# Reshaping a nanobody against a glutaredoxin-related protein

The target was a glutaredoxin-related protein from Peptostreptococcus, and the binder was a 126-residue nanobody. All structures and binding effects here were computed, not measured.

Target sequence: MKKLYGSYLCPDCLPAIEFLENNNIDFEFVNITDSISSLKEFLYLRDNEAAFDNIKKENFVGIPCLVDNGKIYFQEEILNNEL

Starting nanobody: EVQLVESGGGVVQPGGSLRLSCAASGFTFDNYVDHWVRQAPGKGPEWVSSIYSIGGFTLYADSVKGRFTISRDNSKNTLYLQMNSLRPEDTALYYCARTRGGFGFYDYYDVYRYYSSQGTLVTVSS

The predicted pose of the binder on its target:
Amino acid sequence: MKKLYGSYLCPDCLPAIEFLENNNIDFEFVNITDSISSLKEFLYLRDNEAAFDNIKKENFVGIPCLVDNGKIYFQEEILNNEL
Amino acid sequence: EVQLVESGGGVVQPGGSLRLSCAASGFTFDNYVDHWVRQAPGKGPEWVSSIYSIGGFTLYADSVKGRFTISRDNSKNTLYLQMNSLRPEDTALYYCARTRGGFGFYDYYDVYRYYSSQGTLVTVSS
């Protein structure tokens, strides 16, 4: 099952959610601003994956972030259907 | 040097239409979000609309939904706002802004602070 880490408070996440739904791609939405548990789940990923190194240096949150079988996709890859 | 230059403001009667343009230059990143923001006399900035460079996804404030249309011409690096059915409360200084997209960068309230312009005045009155 694909997991999309995001937040409805983050405008960058909205196009990704719409794209996945419109293309009938099943995913679990992990809303990182909905609970501390969801936030900690995302931060564990963010702090242990090299894909986030430059994102952290540029002071971005790192969402939307889609995880599928250990592979990480950010918004650009999602919207360009590079899944 | 990055620049955003708006044009197309003016005076129209209620119910009228205007099209705003915003020409962008000097930007080096290709994943961005273009925004229209307005500021009415004596009020703080109000976000109006956004369009994403990737996928063309659009967002609108509830106050303009159905009346305004944001668009972009990539060959001219130009952002547009088509404003129809204008009301007196749409009177404001309109500016465009560009932010980096895709990684959870910004709050709507601060979008105008990153790469924004002087603005173009729209006055809707009889």

Numbering runs sequentially along each chain, with no antibody scheme. The target site combined a helical stretch from P11 to E18, a loop from F60 to P64, and nearby residues including I55, F74, Q75, E76 and L79.

At the start, the nanobody's G102, F103 and G104 made backbone hydrogen bonds to target D12, and the last two also paired with the target loop's backbone. Binder Y52, I54 and F57 lay against the helices. Each design was built from the best one so far, called the reference.

## 1. G101→R

For the G101→R variant, we'd expect weaker binding than the reference's. Binder G101 had only grazed target D12, and with arginine there the nanobody could not be placed reliably. A positive charge near an aspartate sounds attractive, but the long side chain may have crowded the neighbouring backbone hydrogen bonds. The change was dropped.

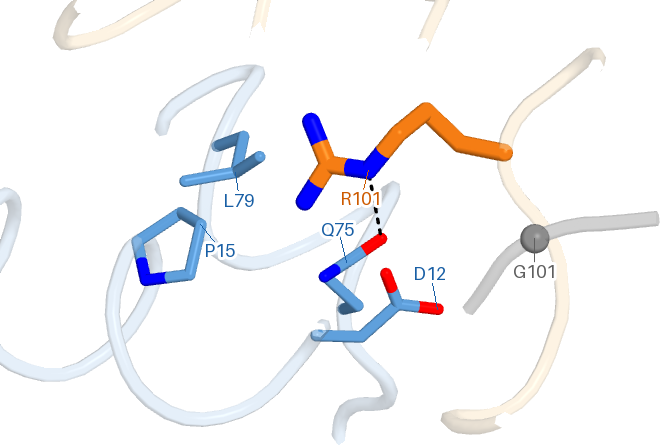
G101→R near target D12, P15, Q75 and L79, with the old side chain in gray, the new in orange and target residues in blue. Dashes in these pictures mark polar contacts in a single prediction; the discussion ignores those that don't recur across predictions.

## 2. G102→L and Y106→L

Here's the takeaway for G102→L with Y106→L: predicted binding deteriorated. Binder G102 had hydrogen-bonded to target D12, while binder Y106 rested on target P11. No dependable pose emerged. Leucine may have distorted a turn that suited glycine, or replaced the tyrosine ring poorly. Neither change was kept.

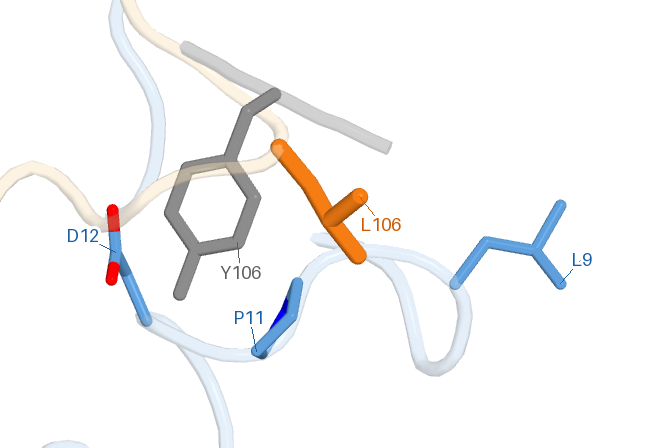
Y106→L beside target L9, P11 and D12.

## 3. N31→Y, G101→K and Y108→I

With N31→Y, G101→K and Y108→I introduced, the computed verdict was impaired binding. Binder N31 had brushed target Q75 and E76, and binder Y108 had leaned on target P11. The new pose was uncertain. A long cation at 101 echoed design 1, though any of the changes could have contributed. The starting nanobody remained the reference.

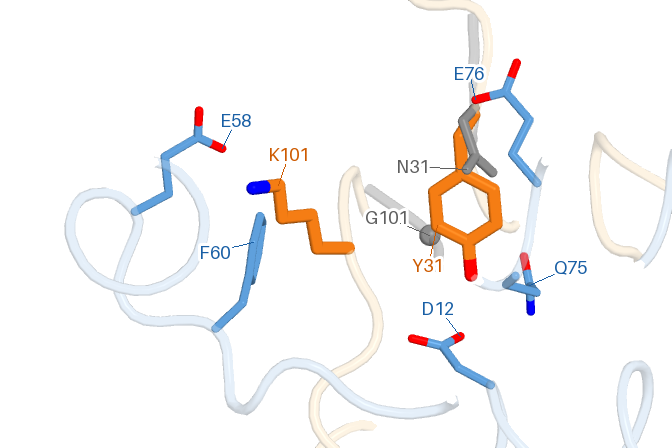
N31→Y and G101→K laid onto the earlier pose, with target D12, E58, F60, Q75 and E76.

## 4. G101→A

Built from the starting nanobody, the G101→A variant was predicted to be a far stronger binder. Alanine kept glycine's faint contact with target D12 and added another with Q75, too little to explain the gain. Its methyl group may have steadied the loop, since alanine restricts the backbone without the bulk of arginine or lysine. This became the reference.

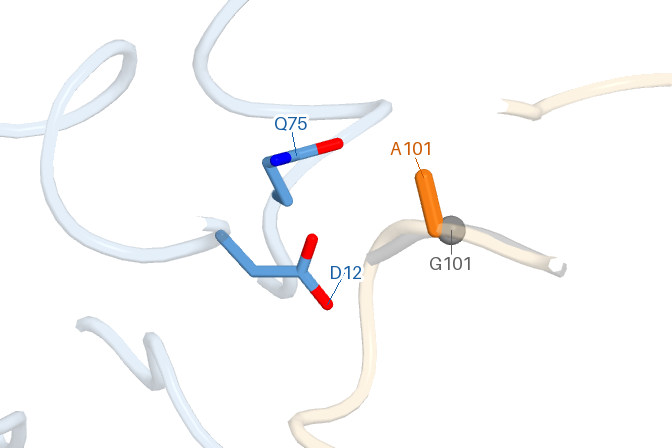
G101→A next to target D12 and Q75.

## 5. G104→S and Y108→L

For G104→S with Y108→L, we'd expect much weaker binding than the new reference's. The backbone of binder G104 had bonded to target D12 and I63, whereas binder Y108 no longer had a steady partner. That made serine the likelier cause, perhaps through crowding, but there was no trustworthy pose to check. The reference stood.

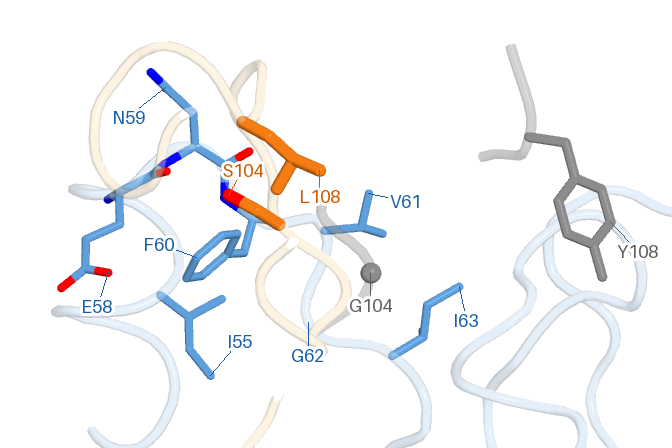
G104→S and Y108→L laid onto the earlier pose, with target I55 and E58 through I63.

## 6. F57→I, A101→M and F105→K

The takeaway for F57→I, A101→M and F105→K: modelled binding deteriorated sharply. Binder F57 had covered target L14, P15 and E18, and binder F105 had met target F60. This design removed both rings and enlarged the small residue near target D12. With its placement unresolved, the effects could not be separated, and it was set aside.

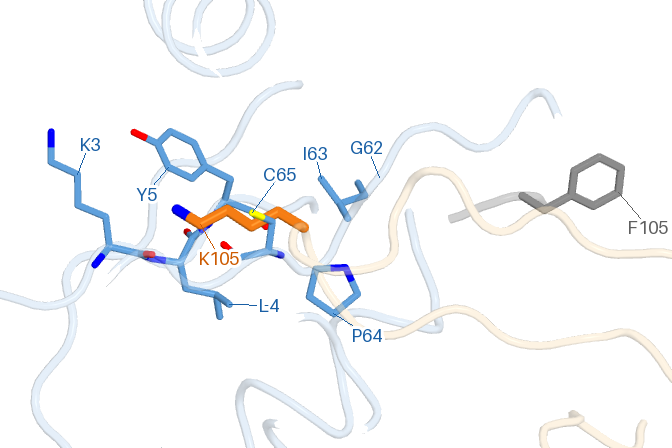
F105→K laid onto the earlier pose, with target K3 through Y5 and G62 through C65.

## 7. I54→V, R100→S and Y108→D

Once I54→V, R100→S and Y108→D were introduced, the predicted verdict was severe impairment. Valine at 54 still reached target L79 but lost E76. Serine at 100 gave up arginine's salt bridge to target E58 and most of its contact with F60. Binder position 108 had no steady partner before or after. The shorter side chains plausibly thinned the interface, though the added negative charge could also have mattered. Nothing was carried forward.

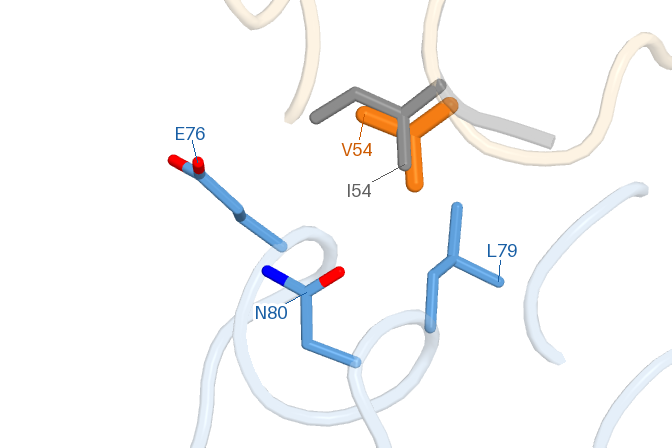
I54→V facing target E76, L79 and N80.

## 8. I54→N, G104→E and F105→M

The variant carrying I54→N, G104→E and F105→M was a far weaker binder in the prediction. It had no reliable pose, so the fate of the old contacts, including those with target L79 and F60, was unknown. Glutamate at 104 was one suspect, bringing bulk and negative charge to a position that had bonded to the target's acidic D12. The reference was unchanged.

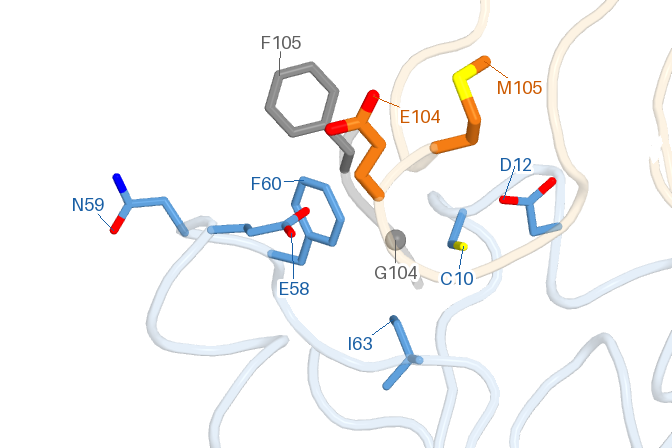
G104→E and F105→M among target C10, D12, E58, N59, F60 and I63.

## 9. I54→N and Y108→W

For I54→N with Y108→W, we'd expect binding to be weaker than the reference's. Isoleucine had nestled against target E76 and L79, while asparagine only skimmed those two and N80. Tryptophan gained contact with target P11. A reasonable reading was that lost hydrophobic packing at binder position 54 outweighed that gain. The pair was discarded.

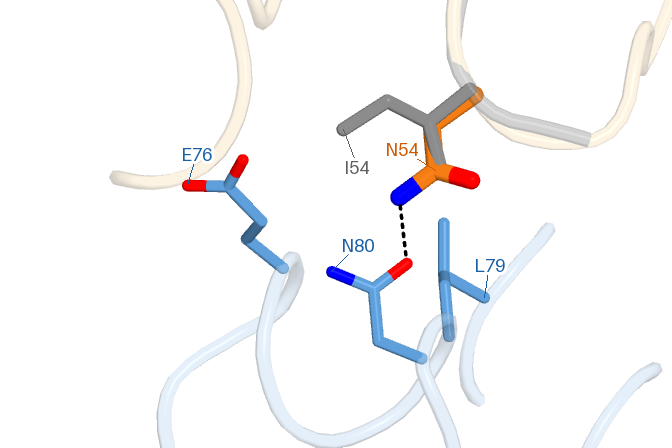
I54→N alongside target E76, L79 and N80.

## 10. Y108→L

Here's the takeaway for Y108→L alone: predicted binding held steady. Neither tyrosine nor leucine touched the target consistently, and the reference kept its tyrosine. This also clarified design 5: with leucine neutral by itself, that large loss pointed to G104→S.

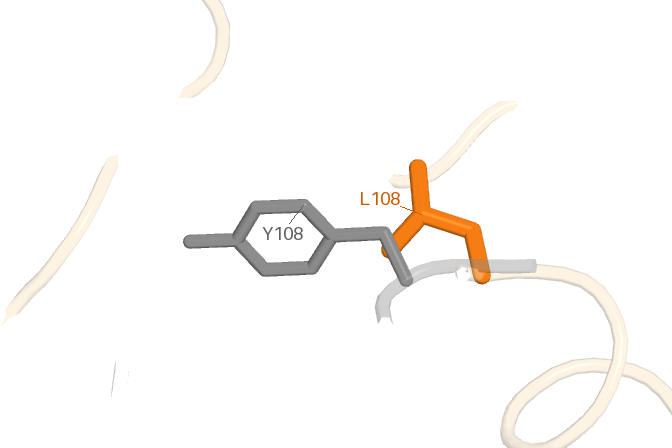
Y108→L with the old binder laid onto the new pose and no target residue near enough to draw.

## 11. F57→I, F105→K and Y108→L

With F57→I, F105→K and Y108→L in place, the computed verdict was heavy impairment. No convincing pose was found. Since Y108→L had been neutral, suspicion fell on the changes shared with design 6. Isoleucine may have covered target L14, P15 and E18 less well than a ring, or lysine may have been a poor neighbour for target F60. The design was dropped.

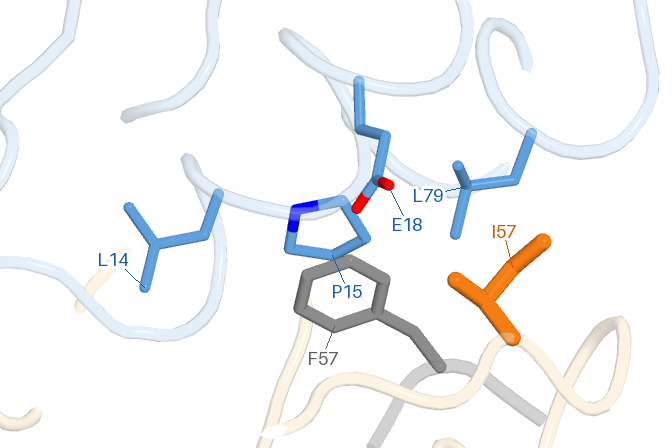
F57→I with target L14, P15, E18 and L79.

## 12. Y52→W

The Y52→W variant was modelled as neither stronger nor weaker than the reference. Tryptophan lost tyrosine's hydrogen bonds to the backbone of target P11 and D12. However, it kept a hydrogen bond to D12, stayed against D12 and P15, and added packing on P11. The trade appeared to balance, and binder Y52 stayed.

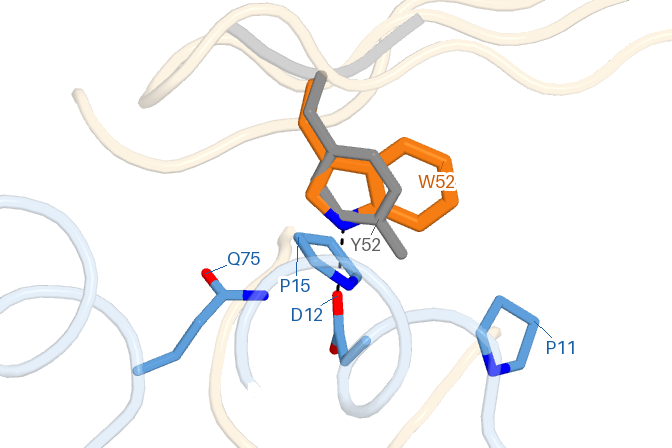
Y52→W beside target P11, D12, P15 and Q75.

## 13. V33→Y and G102→H

For V33→Y with G102→H, we'd expect far weaker binding. Both original residues adjoined target D12, the valine through a glancing contact and the glycine through a backbone hydrogen bond. Adding rings may have overfilled that space, although the new pose was too uncertain to show it. Neither change was retained.

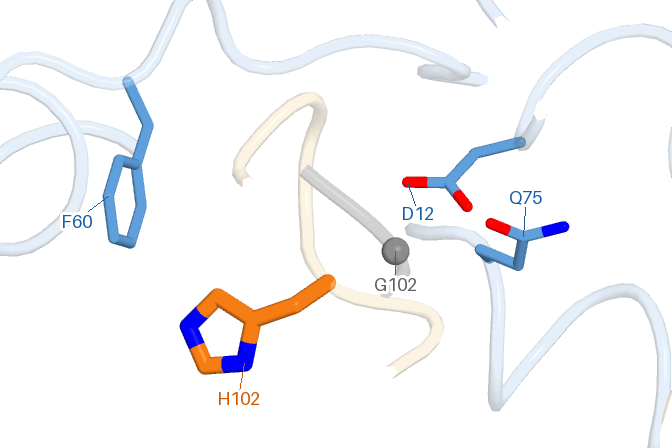
G102→H near target D12, F60 and Q75.

## 14. Y52→F, R100→W and F105→V

The takeaway for Y52→F, R100→W and F105→V: predicted binding fell steeply. Phenylalanine lacked the hydroxyl for bonding to target P11 and D12, tryptophan could not form a salt bridge with target E58, and valine replaced a ring that had met target F60. Without a settled pose, no single cause could be assigned. The reference stayed as it was.

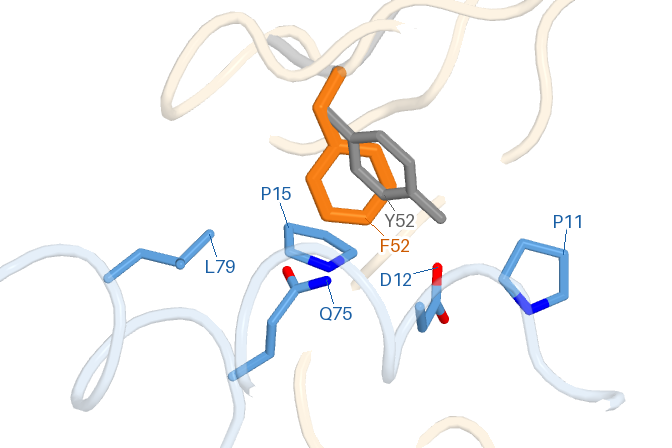
Y52→F laid onto the earlier pose, with target P11, D12, P15, Q75 and L79.

## 15. R100→K and F105→G

When R100→K and F105→G were introduced, the predicted verdict was improved binding. Lysine preserved the salt bridge to target E58 and the packing on F60. Glycine gave up phenylalanine's packing and only brushed target D12 and F60, so the contacts did not explain the gain. The loop may have settled more comfortably, but neither change was tested alone. At least in this combination, the ring at 105 was dispensable. Both changes entered the reference.

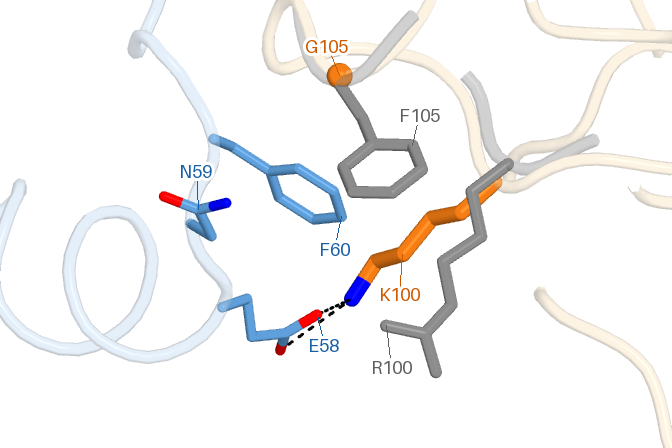
R100→K and F105→G by target E58, N59 and F60.

## 16. Y106→F, Y108→L and Y112→W

Built from that reference, the variant with Y106→F, Y108→L and Y112→W was the stronger predicted binder. Binder Y106 had been only lightly touching target P11 and F60, whereas phenylalanine sat against P11. Binder position 108 contacted that proline both before and after, and 112 had no steady contact in either form. A more hydrophobic patch around the proline may have helped, though the credit could not be divided. All three changes were kept.

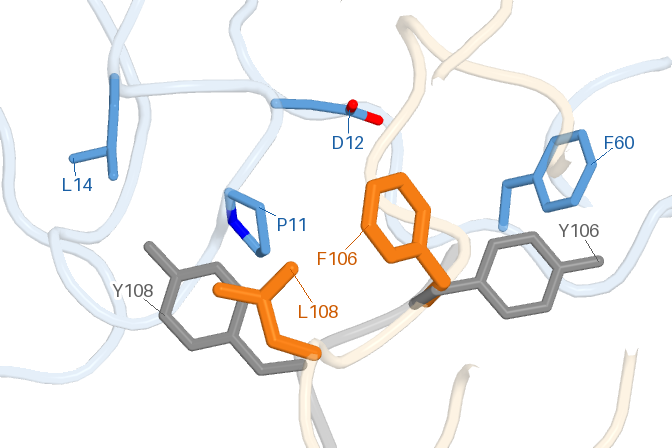
Y106→F and Y108→L around target P11, D12, L14 and F60.

## What this target wants from a binder

The best overall was design 16, carrying R100→K, G101→A, F105→G, Y106→F, Y108→L and Y112→W. Its interface was confidently modelled, and its predicted binding was far better than the starting nanobody's.

Final nanobody: EVQLVESGGGVVQPGGSLRLSCAASGFTFDNYVDHWVRQAPGKGPEWVSSIYSIGGFTLYADSVKGRFTISRDNSKNTLYLQMNSLRPEDTALYYCARTKAGFGGFDLYDVWRYYSSQGTLVTVSS

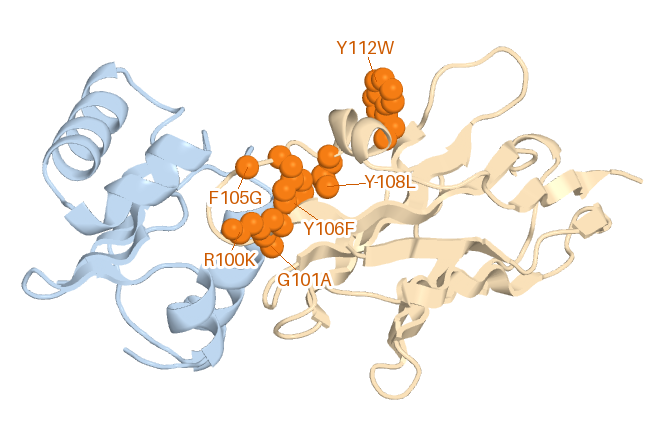
The final complex, with the target in pale blue, the binder in pale orange and the changed side chains as orange spheres.

The predictions favored a binder loop that gripped with its backbone. Binder G102, F103 and G104 all hydrogen-bonded to target D12, the last two paired with the target's V61 to I63 stretch, and binder F103 lay against target I55, F60 and F74. Alanine at binder position 101 gave the only gain traced to a single change.

Around that core, the favored binder had a hydrogen-bonding aromatic at 52 for target D12, isoleucine at 54 for target E76 and L79, and phenylalanine at 57 across target L14, P15 and E18. Hydrophobic residues at 106 and 108 covered target P11, and binder N31 hydrogen-bonded to target Q75. A long, positive side chain suited position 100, although in the final model the lysine packed against target F60 without the E58 salt bridge.

The predictions argued against bulk at binder position 101, replacing the glycines at 102 and 104, and shrinking 54 or 57. Much of that evidence came from combined changes, but it consistently favored keeping positions 101, 102 and 104 small and preserving the hydrophobic packing around them.